The binder covers a largely helical face of TusB, a subunit of a bacterial sulfurtransferase complex, and reaches onto neighboring strands and loops. This surface mixes aromatic and aliphatic side chains with acidic ones.

Target sequence: MTLIVVKKSPENGISNRLLKVALPSDTILLVQDGVLFAMDKDLESKVTQGVKLVALKEDFLARGFSEADSSIPLVDYNGWVELLEQNDKVIS

The binder is a nanobody, numbered sequentially along its chain, with binding loops CDR1, CDR2 and CDR3.

Starting sequence: QVQLVESGGGLVQPGGRLRLSCAASGFTDGIYLMQWYRQSPGTERELVAAIMSFGGYTDYGDSVKGRFTISRDNAKTTVYLEMNSLKPEDTATYYCSARRGGVDYWGRGTQVTVSS

Folding the sequences together gives this model.
Amino acid sequence: MTLIVVKKSPENGISNRLLKVALPSDTILLVQDGVLFAMDKDLESKVTQGVKLVALKEDFLARGFSEADSSIPLVDYNGWVELLEQNDKVIS
Amino acid sequence: QVQLVESGGGLVQPGGRLRLSCAASGFTDGIYLMQWYRQSPGTERELVAAIMSFGGYTDYGDSVKGRFTISRDNAKTTVYLEMNSLKPEDTATYYCSARRGGVDYWGRGTQVTVSS
Repeated sequence: MTLIVVKKSPENGISNRLLKVALPSDTILLVQDGVLFAMDKDLESKVTQGVKLVALKEDFLARGFSEADSSIPLVDYNGWVELLEQNDKVIS
Repeated sequence: QVQLVESGGGLVQPGGRLRLSCAASGFTDGIYLMQWYRQSPGTERELVAAIMSFGGYTDYGDSVKGRFTISRDNAKTTVYLEMNSLKPEDTATYYCSARRGGVDYWGRGTQVTVSS
């Protein structure tokens, strides 16, 4: 299982490429400007079925959004630590 | 035994500087997240700064952004908080925290007092 950390906004080609490389049972964590992907209501349709999508709550709220604005679950710093402990590989 | 030990607190004048240290011991593997919290009497603890061992990620509370800097040594066993342009409002007990294996660890805290 791989944790894929996406830092750049949806307008960045690297970020969109990282979404596409995720395999079933991988987790995508959106941090920094990557949390802007969480505003896309169709985001889940843009990744392979079985890929988990989460965004960092601290970064999402810091950009002026409310939790209800997110199309995907939010995790806090503790959730990020759990993802790091549970995955064998981390790509950024 | 797991321990977090804060040091570097003290009395300082407004506009002054302090450097806090948090030494972690008893962890068998690396620590991904280390944080500084602070608490004044009668208030809830508030996040001051966070550092992840991954990706150079740091974060700060709004009231300290631009004045405080969190960092860690290359061995990832000690975390620092550089506090510049200190204000009376920064007066608090400062706590180091780490999360490992679903458990939160806390230091005993170090007192920072900013007063003329």

Nothing here is measured in a lab: structures and outcomes alike are computed predictions. Each variant is compared with the working design, the best so far, and its edits are kept only where stated.

## Variant 1: position 32

Changing tyrosine 32 to proline is predicted to loosen the grip sharply. Tyr32, in CDR1, rests against the target's Leu84 and Glu85, whereas the variant has no reliable pose. Proline removes the aromatic ring and may distort the loop.

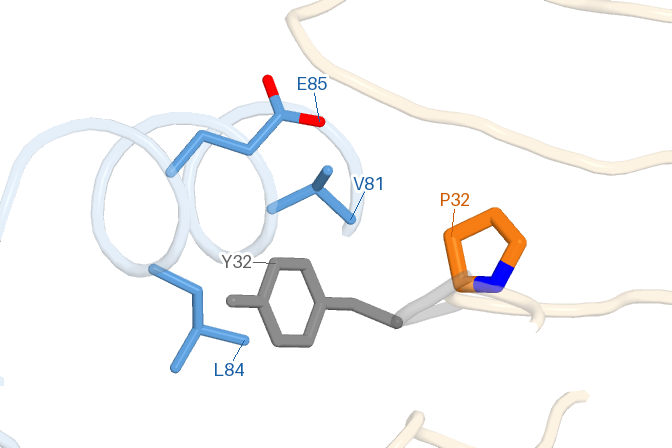
Tyrosine 32 to proline, overlaid on the earlier pose, with the old side chain gray, the new orange, and target Val81, Leu84 and Glu85 blue. Only one of the repeated predictions is pictured each time, with dashes for its possible hydrogen bonds; some don't hold up in repeat predictions, and the text doesn't count them.

## Variant 2: positions 33 and 59

Substituting leucine 33 to isoleucine and aspartate 59 to histidine greatly reduces predicted affinity. Leu33 (CDR1) touches the target's Tyr77 and Val81, and the binder's Asp59 (CDR2) hydrogen-bonds to Tyr77. The variant cannot be placed confidently, and either edit could be responsible.

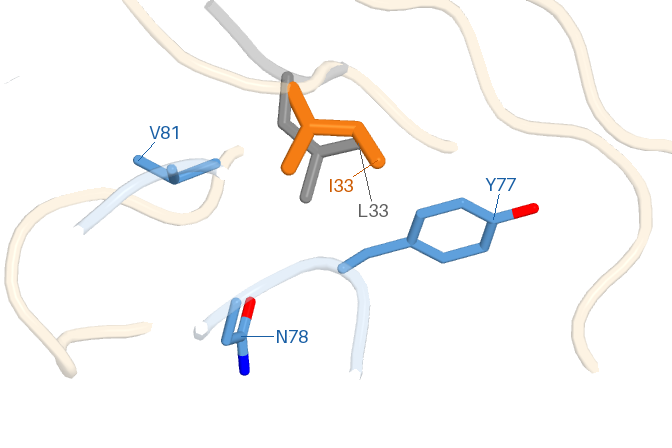
Leucine 33 to isoleucine, overlaid on the earlier pose near target Tyr77 and Val81.

## Variant 3: position 104

For aspartate 104 to arginine, the predicted outlook is strongly negative. Asp104, in CDR3, only grazes the target's Asn78, so its contacts do not explain why the pose becomes uncertain.

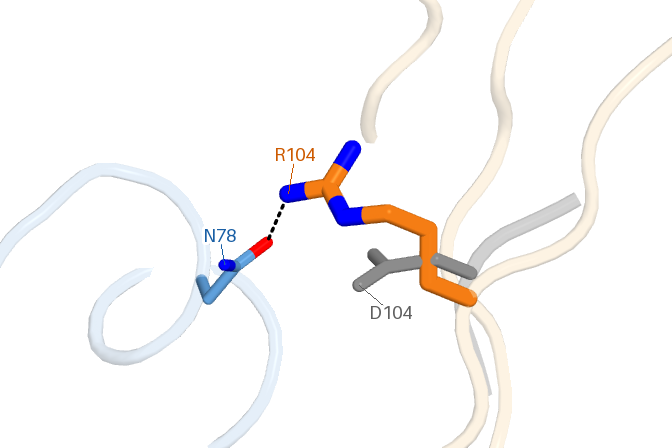
Aspartate 104 to arginine beside target Asn78.

## Variant 4: positions 33 and 52

With leucine 33 to asparagine and methionine 52 to alanine, the modelled grip loosens greatly. Leu33 covers the target's Tyr77 and Val81, and Met52 (CDR2) meets its Trp80. No dependable pose emerges, plausibly because both edits remove hydrophobic surface.

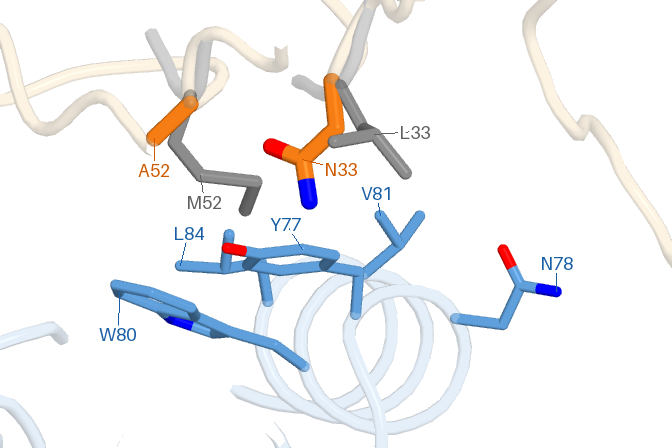
Leucine 33 to asparagine and methionine 52 to alanine, overlaid on the earlier pose near target Tyr77, Trp80 and Val81.

## Variant 5: positions 99 and 103

Substituting arginine 99 to tryptophan and valine 103 to threonine, both in CDR3, reduces predicted affinity. Arg99 lies against the target's Asn78 and forms a salt bridge with Glu82, while Val103 makes no lasting contact. Tryptophan cannot keep that bridge, but the uncertain pose leaves the cause open.

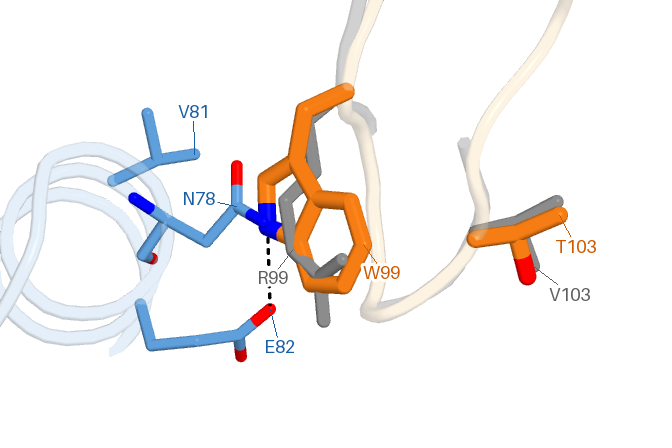
Arginine 99 to tryptophan and valine 103 to threonine, with target Asn78, Val81 and Glu82.

## Variant 6: positions 99 and 101

For arginine 99 to tyrosine and glycine 101 to arginine, the predicted outlook is strongly positive. Tyr99 trades the salt bridge for a hydrogen bond to the target's Glu82 and packs against Asn78, Val81 and Glu82. Arg101 keeps glycine's backbone hydrogen bond to target Glu85, and the binder's Met52 gains contact with Val81 and Leu84. Broader packing may explain the gain, though neither edit is isolated. Both enter the working design.

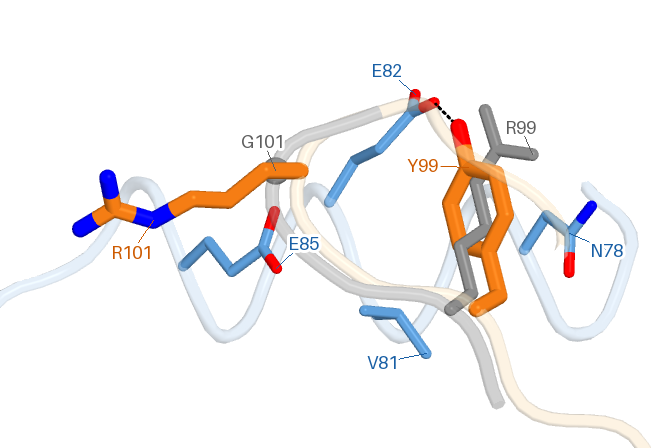
Arginine 99 to tyrosine and glycine 101 to arginine, with target Asn78, Val81, Glu82 and Glu85.

## Variant 7: positions 56 and 104

With glycine 56 to serine and aspartate 104 to arginine, the modelled grip tightens. Position 56, in CDR2, has no stable target contact either way. Arg104 hydrogen-bonds to the target's Asn78, which aspartate only brushed, while the binder's Asp59 stops packing on target Tyr77. The same arginine fared badly in variant 3, so its effect apparently depends on the accompanying residues. Both edits are kept.

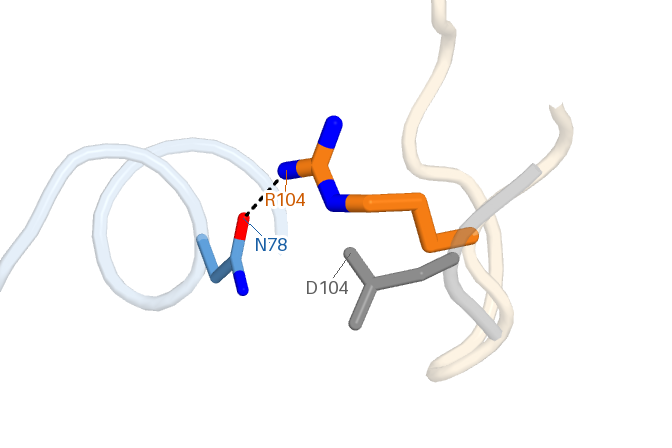
Aspartate 104 to arginine beside target Asn78.

## Variant 8: position 32

Substituting tyrosine 32 to aspartate greatly reduces predicted affinity. The ring now covers the target's Val81, Leu84 and Glu85, and the variant has no trustworthy pose. A small acid probably suits neither the hydrophobic pair nor the glutamate.

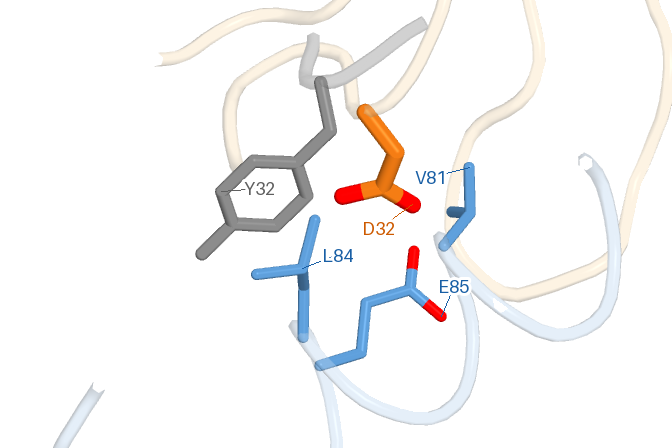
Tyrosine 32 to aspartate, overlaid on the earlier pose near target Val81, Leu84 and Glu85.

## Variant 9: position 57

For tyrosine 57 to phenylalanine, the predicted outlook is negative. Tyr57, in CDR2, contacts the target's Gln32, Leu56, Asp59, Tyr77 and Trp80, hydrogen-bonding to Asp59 and Tyr77. Phenylalanine loses both bonds and touches only Val31, Gln32 and Trp80, suggesting that the hydroxyl anchors the ring.

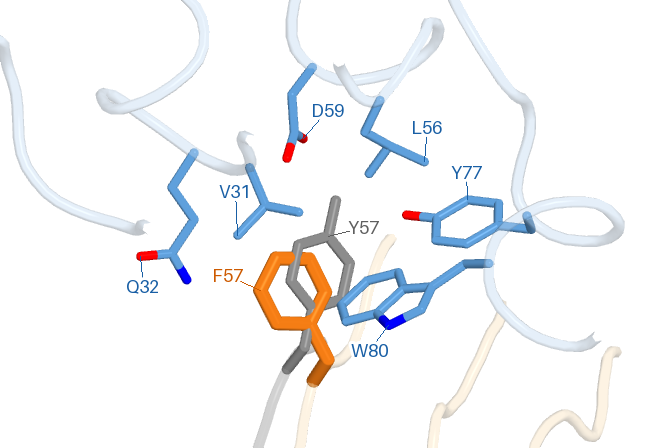
Tyrosine 57 to phenylalanine among target Gln32, Asp59, Tyr77 and Trp80.

## Variant 10: position 55

Changing glycine 55 to valine, in CDR2, tightens the modelled grip. Glycine offers a backbone hydrogen bond to the target's Lys7; valine instead nestles against Val5 and Trp80, and the binder's Ser56 takes over the bond. The binder's Tyr57 gains target Val31, while its Phe54 leaves Leu84, Val90 and Ser92. The new hydrophobic packing seems to outweigh that loss, and Val55 is kept.

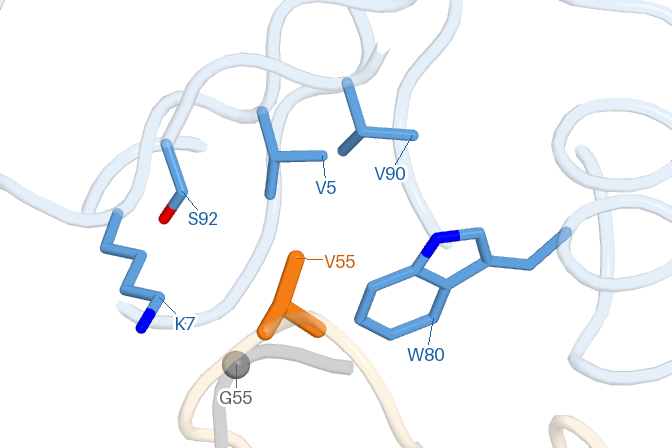
Glycine 55 to valine near target Val5, Lys7 and Trp80.

## Variant 11: position 99

Substituting tyrosine 99 to glutamate greatly reduces predicted affinity. Of tyrosine's partners on the target, Asn78, Val81 and Glu82, only Asn78 remains. Lost packing and a negative charge near Glu82 probably both count.

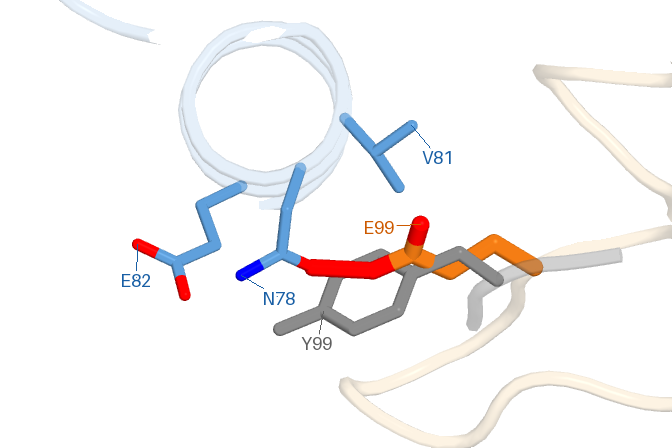
Tyrosine 99 to glutamate near target Asn78, Val81 and Glu82.

## Variant 12: positions 55 and 59

For valine 55 to aspartate and aspartate 59 to serine, the predicted outlook is negative. Asp55 gives up the target's Val5 and Trp80 for a salt bridge with Lys7 and a hydrogen bond to Ser92, while the binder's Ser56 loses its Lys7 bond. Ser59 still bonds to target Tyr77 and removes a like-charge pairing with the target's own Asp59. These polar gains apparently fail to repay the losses, though the edits cannot be separated.

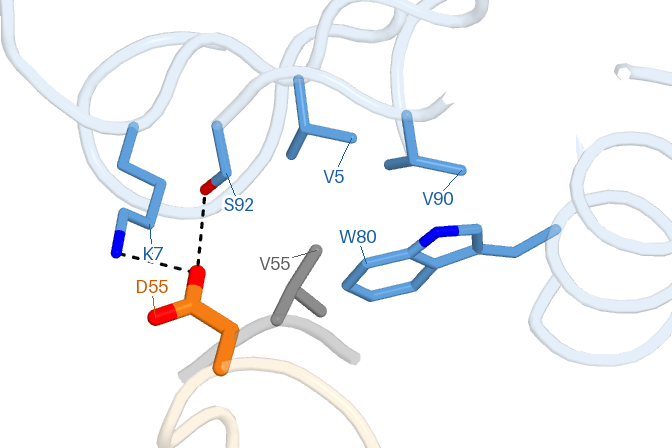
Valine 55 to aspartate near target Val5, Lys7, Trp80 and Ser92.

## Variant 13: position 99

With tyrosine 99 to phenylalanine, the modelled grip neither tightens nor loosens. The ring stays on the target's Asn78 and Val81 but loses Glu82, hydrogen bond included. Here, unlike at position 57, the hydroxyl appears dispensable.

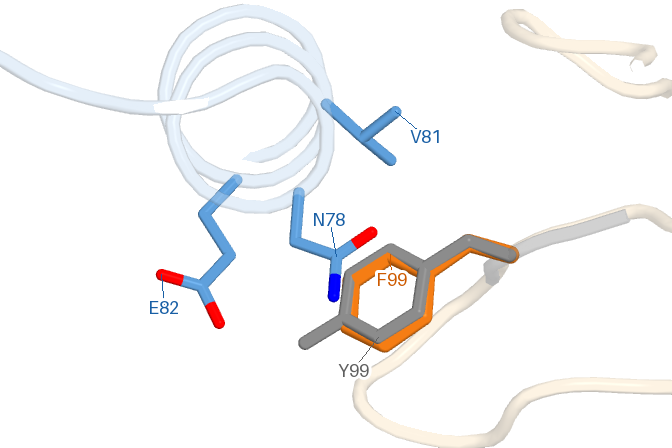
Tyrosine 99 to phenylalanine near target Asn78, Val81 and Glu82.

## Variant 14: positions 33 and 59

Substituting leucine 33 to phenylalanine and aspartate 59 to isoleucine greatly reduces predicted affinity. Phe33 retains the target's Tyr77 and Val81. Ile59 touches Tyr77 without aspartate's hydrogen bond, and the binder's Ala50 loses contact with that ring. Crowding or the missing bond could be responsible.

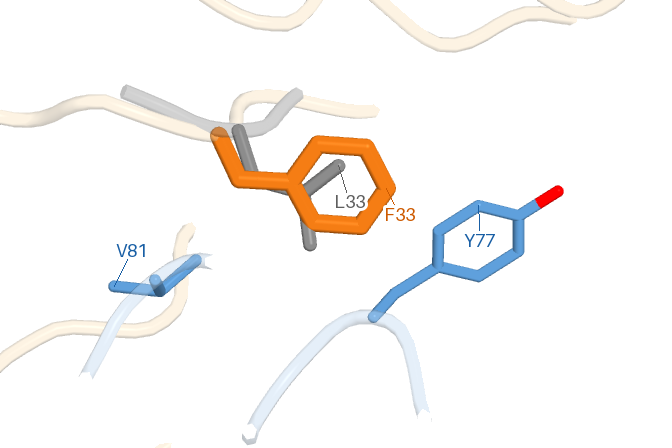
Leucine 33 to phenylalanine beside target Tyr77 and Val81.

## Variant 15: positions 99 and 104

For tyrosine 99 to serine and arginine 104 to threonine, the predicted outlook is strongly negative. Ser99 only skims the target's Asn78 and Val81 and loses Glu82, while Thr104 lacks arginine's bond to Asn78. Both side chains seem too short.

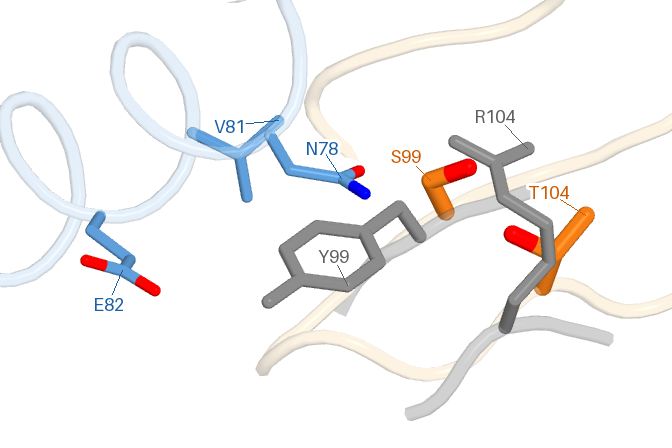
Tyrosine 99 to serine and arginine 104 to threonine, with target Asn78, Val81 and Glu82.

## Variant 16: position 100

Changing arginine 100 to lysine, in CDR3, leaves the modelled grip about the same. Both residues are positive and only graze the target's Glu85, so little changes at the interface.

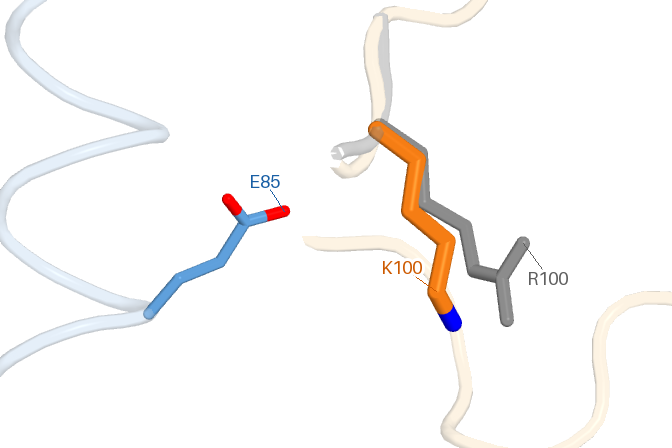
Arginine 100 to lysine beside target Glu85.

## Variant 17: positions 33 and 55

Substituting leucine 33 to valine and valine 55 to threonine greatly reduces predicted affinity. Val33 still meets the target's Tyr77 and Val81, but the more polar Thr55 leaves Val5 and Trp80. The binder's Tyr32 also loses Val81, Leu84 and Glu85, suggesting a wider shift that either edit might cause.

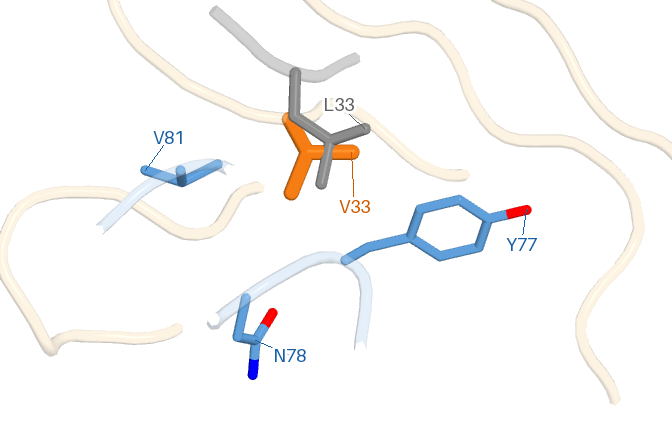
Leucine 33 to valine beside target Tyr77 and Val81.

## Variant 18: positions 57 and 100

For tyrosine 57 to aspartate and arginine 100 to serine, the predicted outlook is negative. Asp57 hydrogen-bonds to the target's Gln32 and Tyr77 and still touches Trp80, but loses Val31 and Leu56 and puts a like charge beside target Asp59. Ser100, like arginine, only brushes target Glu85, so position 57 is the likelier cause.

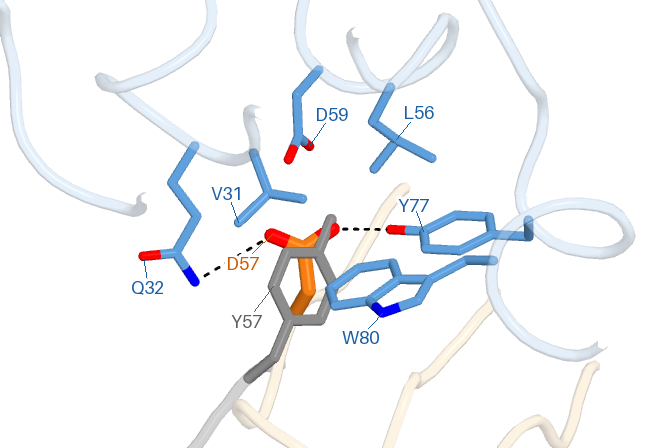
Tyrosine 57 to aspartate among target Gln32, Asp59, Tyr77 and Trp80.

## Variant 19: position 32

With tyrosine 32 to phenylalanine, the modelled grip is essentially unchanged. Both rings cover the target's Val81, Leu84 and Glu85, suggesting that the ring matters more than its hydroxyl.

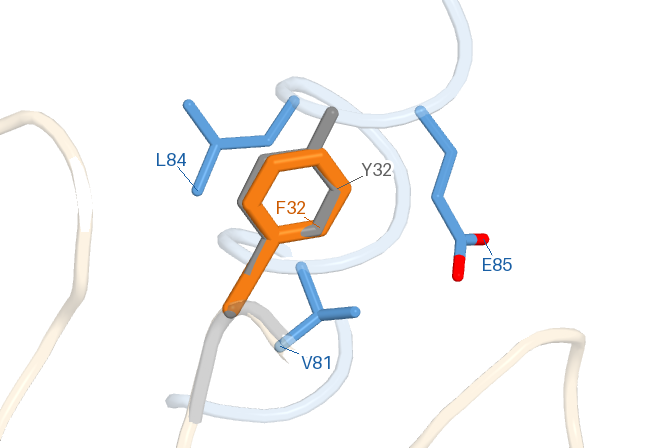
Tyrosine 32 to phenylalanine against target Val81, Leu84 and Glu85.

## The final design and its target

The best design is variant 10, which carries Val55, Ser56, Tyr99, Arg101 and Arg104. Its modelled interface is confident, and it is predicted to bind far better than the start.

Final sequence: QVQLVESGGGLVQPGGRLRLSCAASGFTDGIYLMQWYRQSPGTERELVAAIMSFVSYTDYGDSVKGRFTISRDNAKTTVYLEMNSLKPEDTATYYCSAYRRGVRYWGRGTQVTVSS

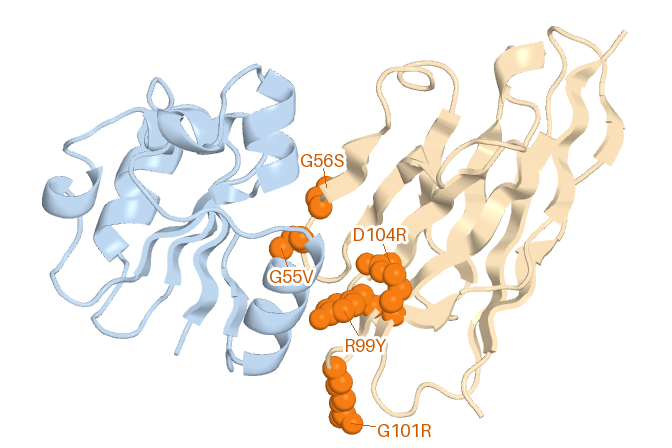
The final complex, with the target pale blue, the binder pale orange and side chains that differ from the start as orange spheres.

The predictions favor hydrophobic cover along the target's helical stretch from Tyr77 to Glu85. On the binder, that means tyrosine or phenylalanine at positions 32 and 99, on either side of target Val81, and valine at 55 against Val5 and Trp80. Position 57 favors tyrosine, whose hydroxyl can reach the target's Asp59 and Tyr77. Leu33 and Met52 are best retained, although they were only changed alongside other edits.

Polar contacts complete the modelled interface: the backbones of binder residues 56 and 101 bond to target Lys7 and Glu85, and the side chains at 59 and 104 to Tyr77 and Asn78. Position 100 accepts lysine as readily as arginine. The predictions disfavor proline at 32 and small or acidic replacements for the rings at 32, 57 and 99, and polar residues at 55 appear only in poorer variants, even when they gain a salt bridge.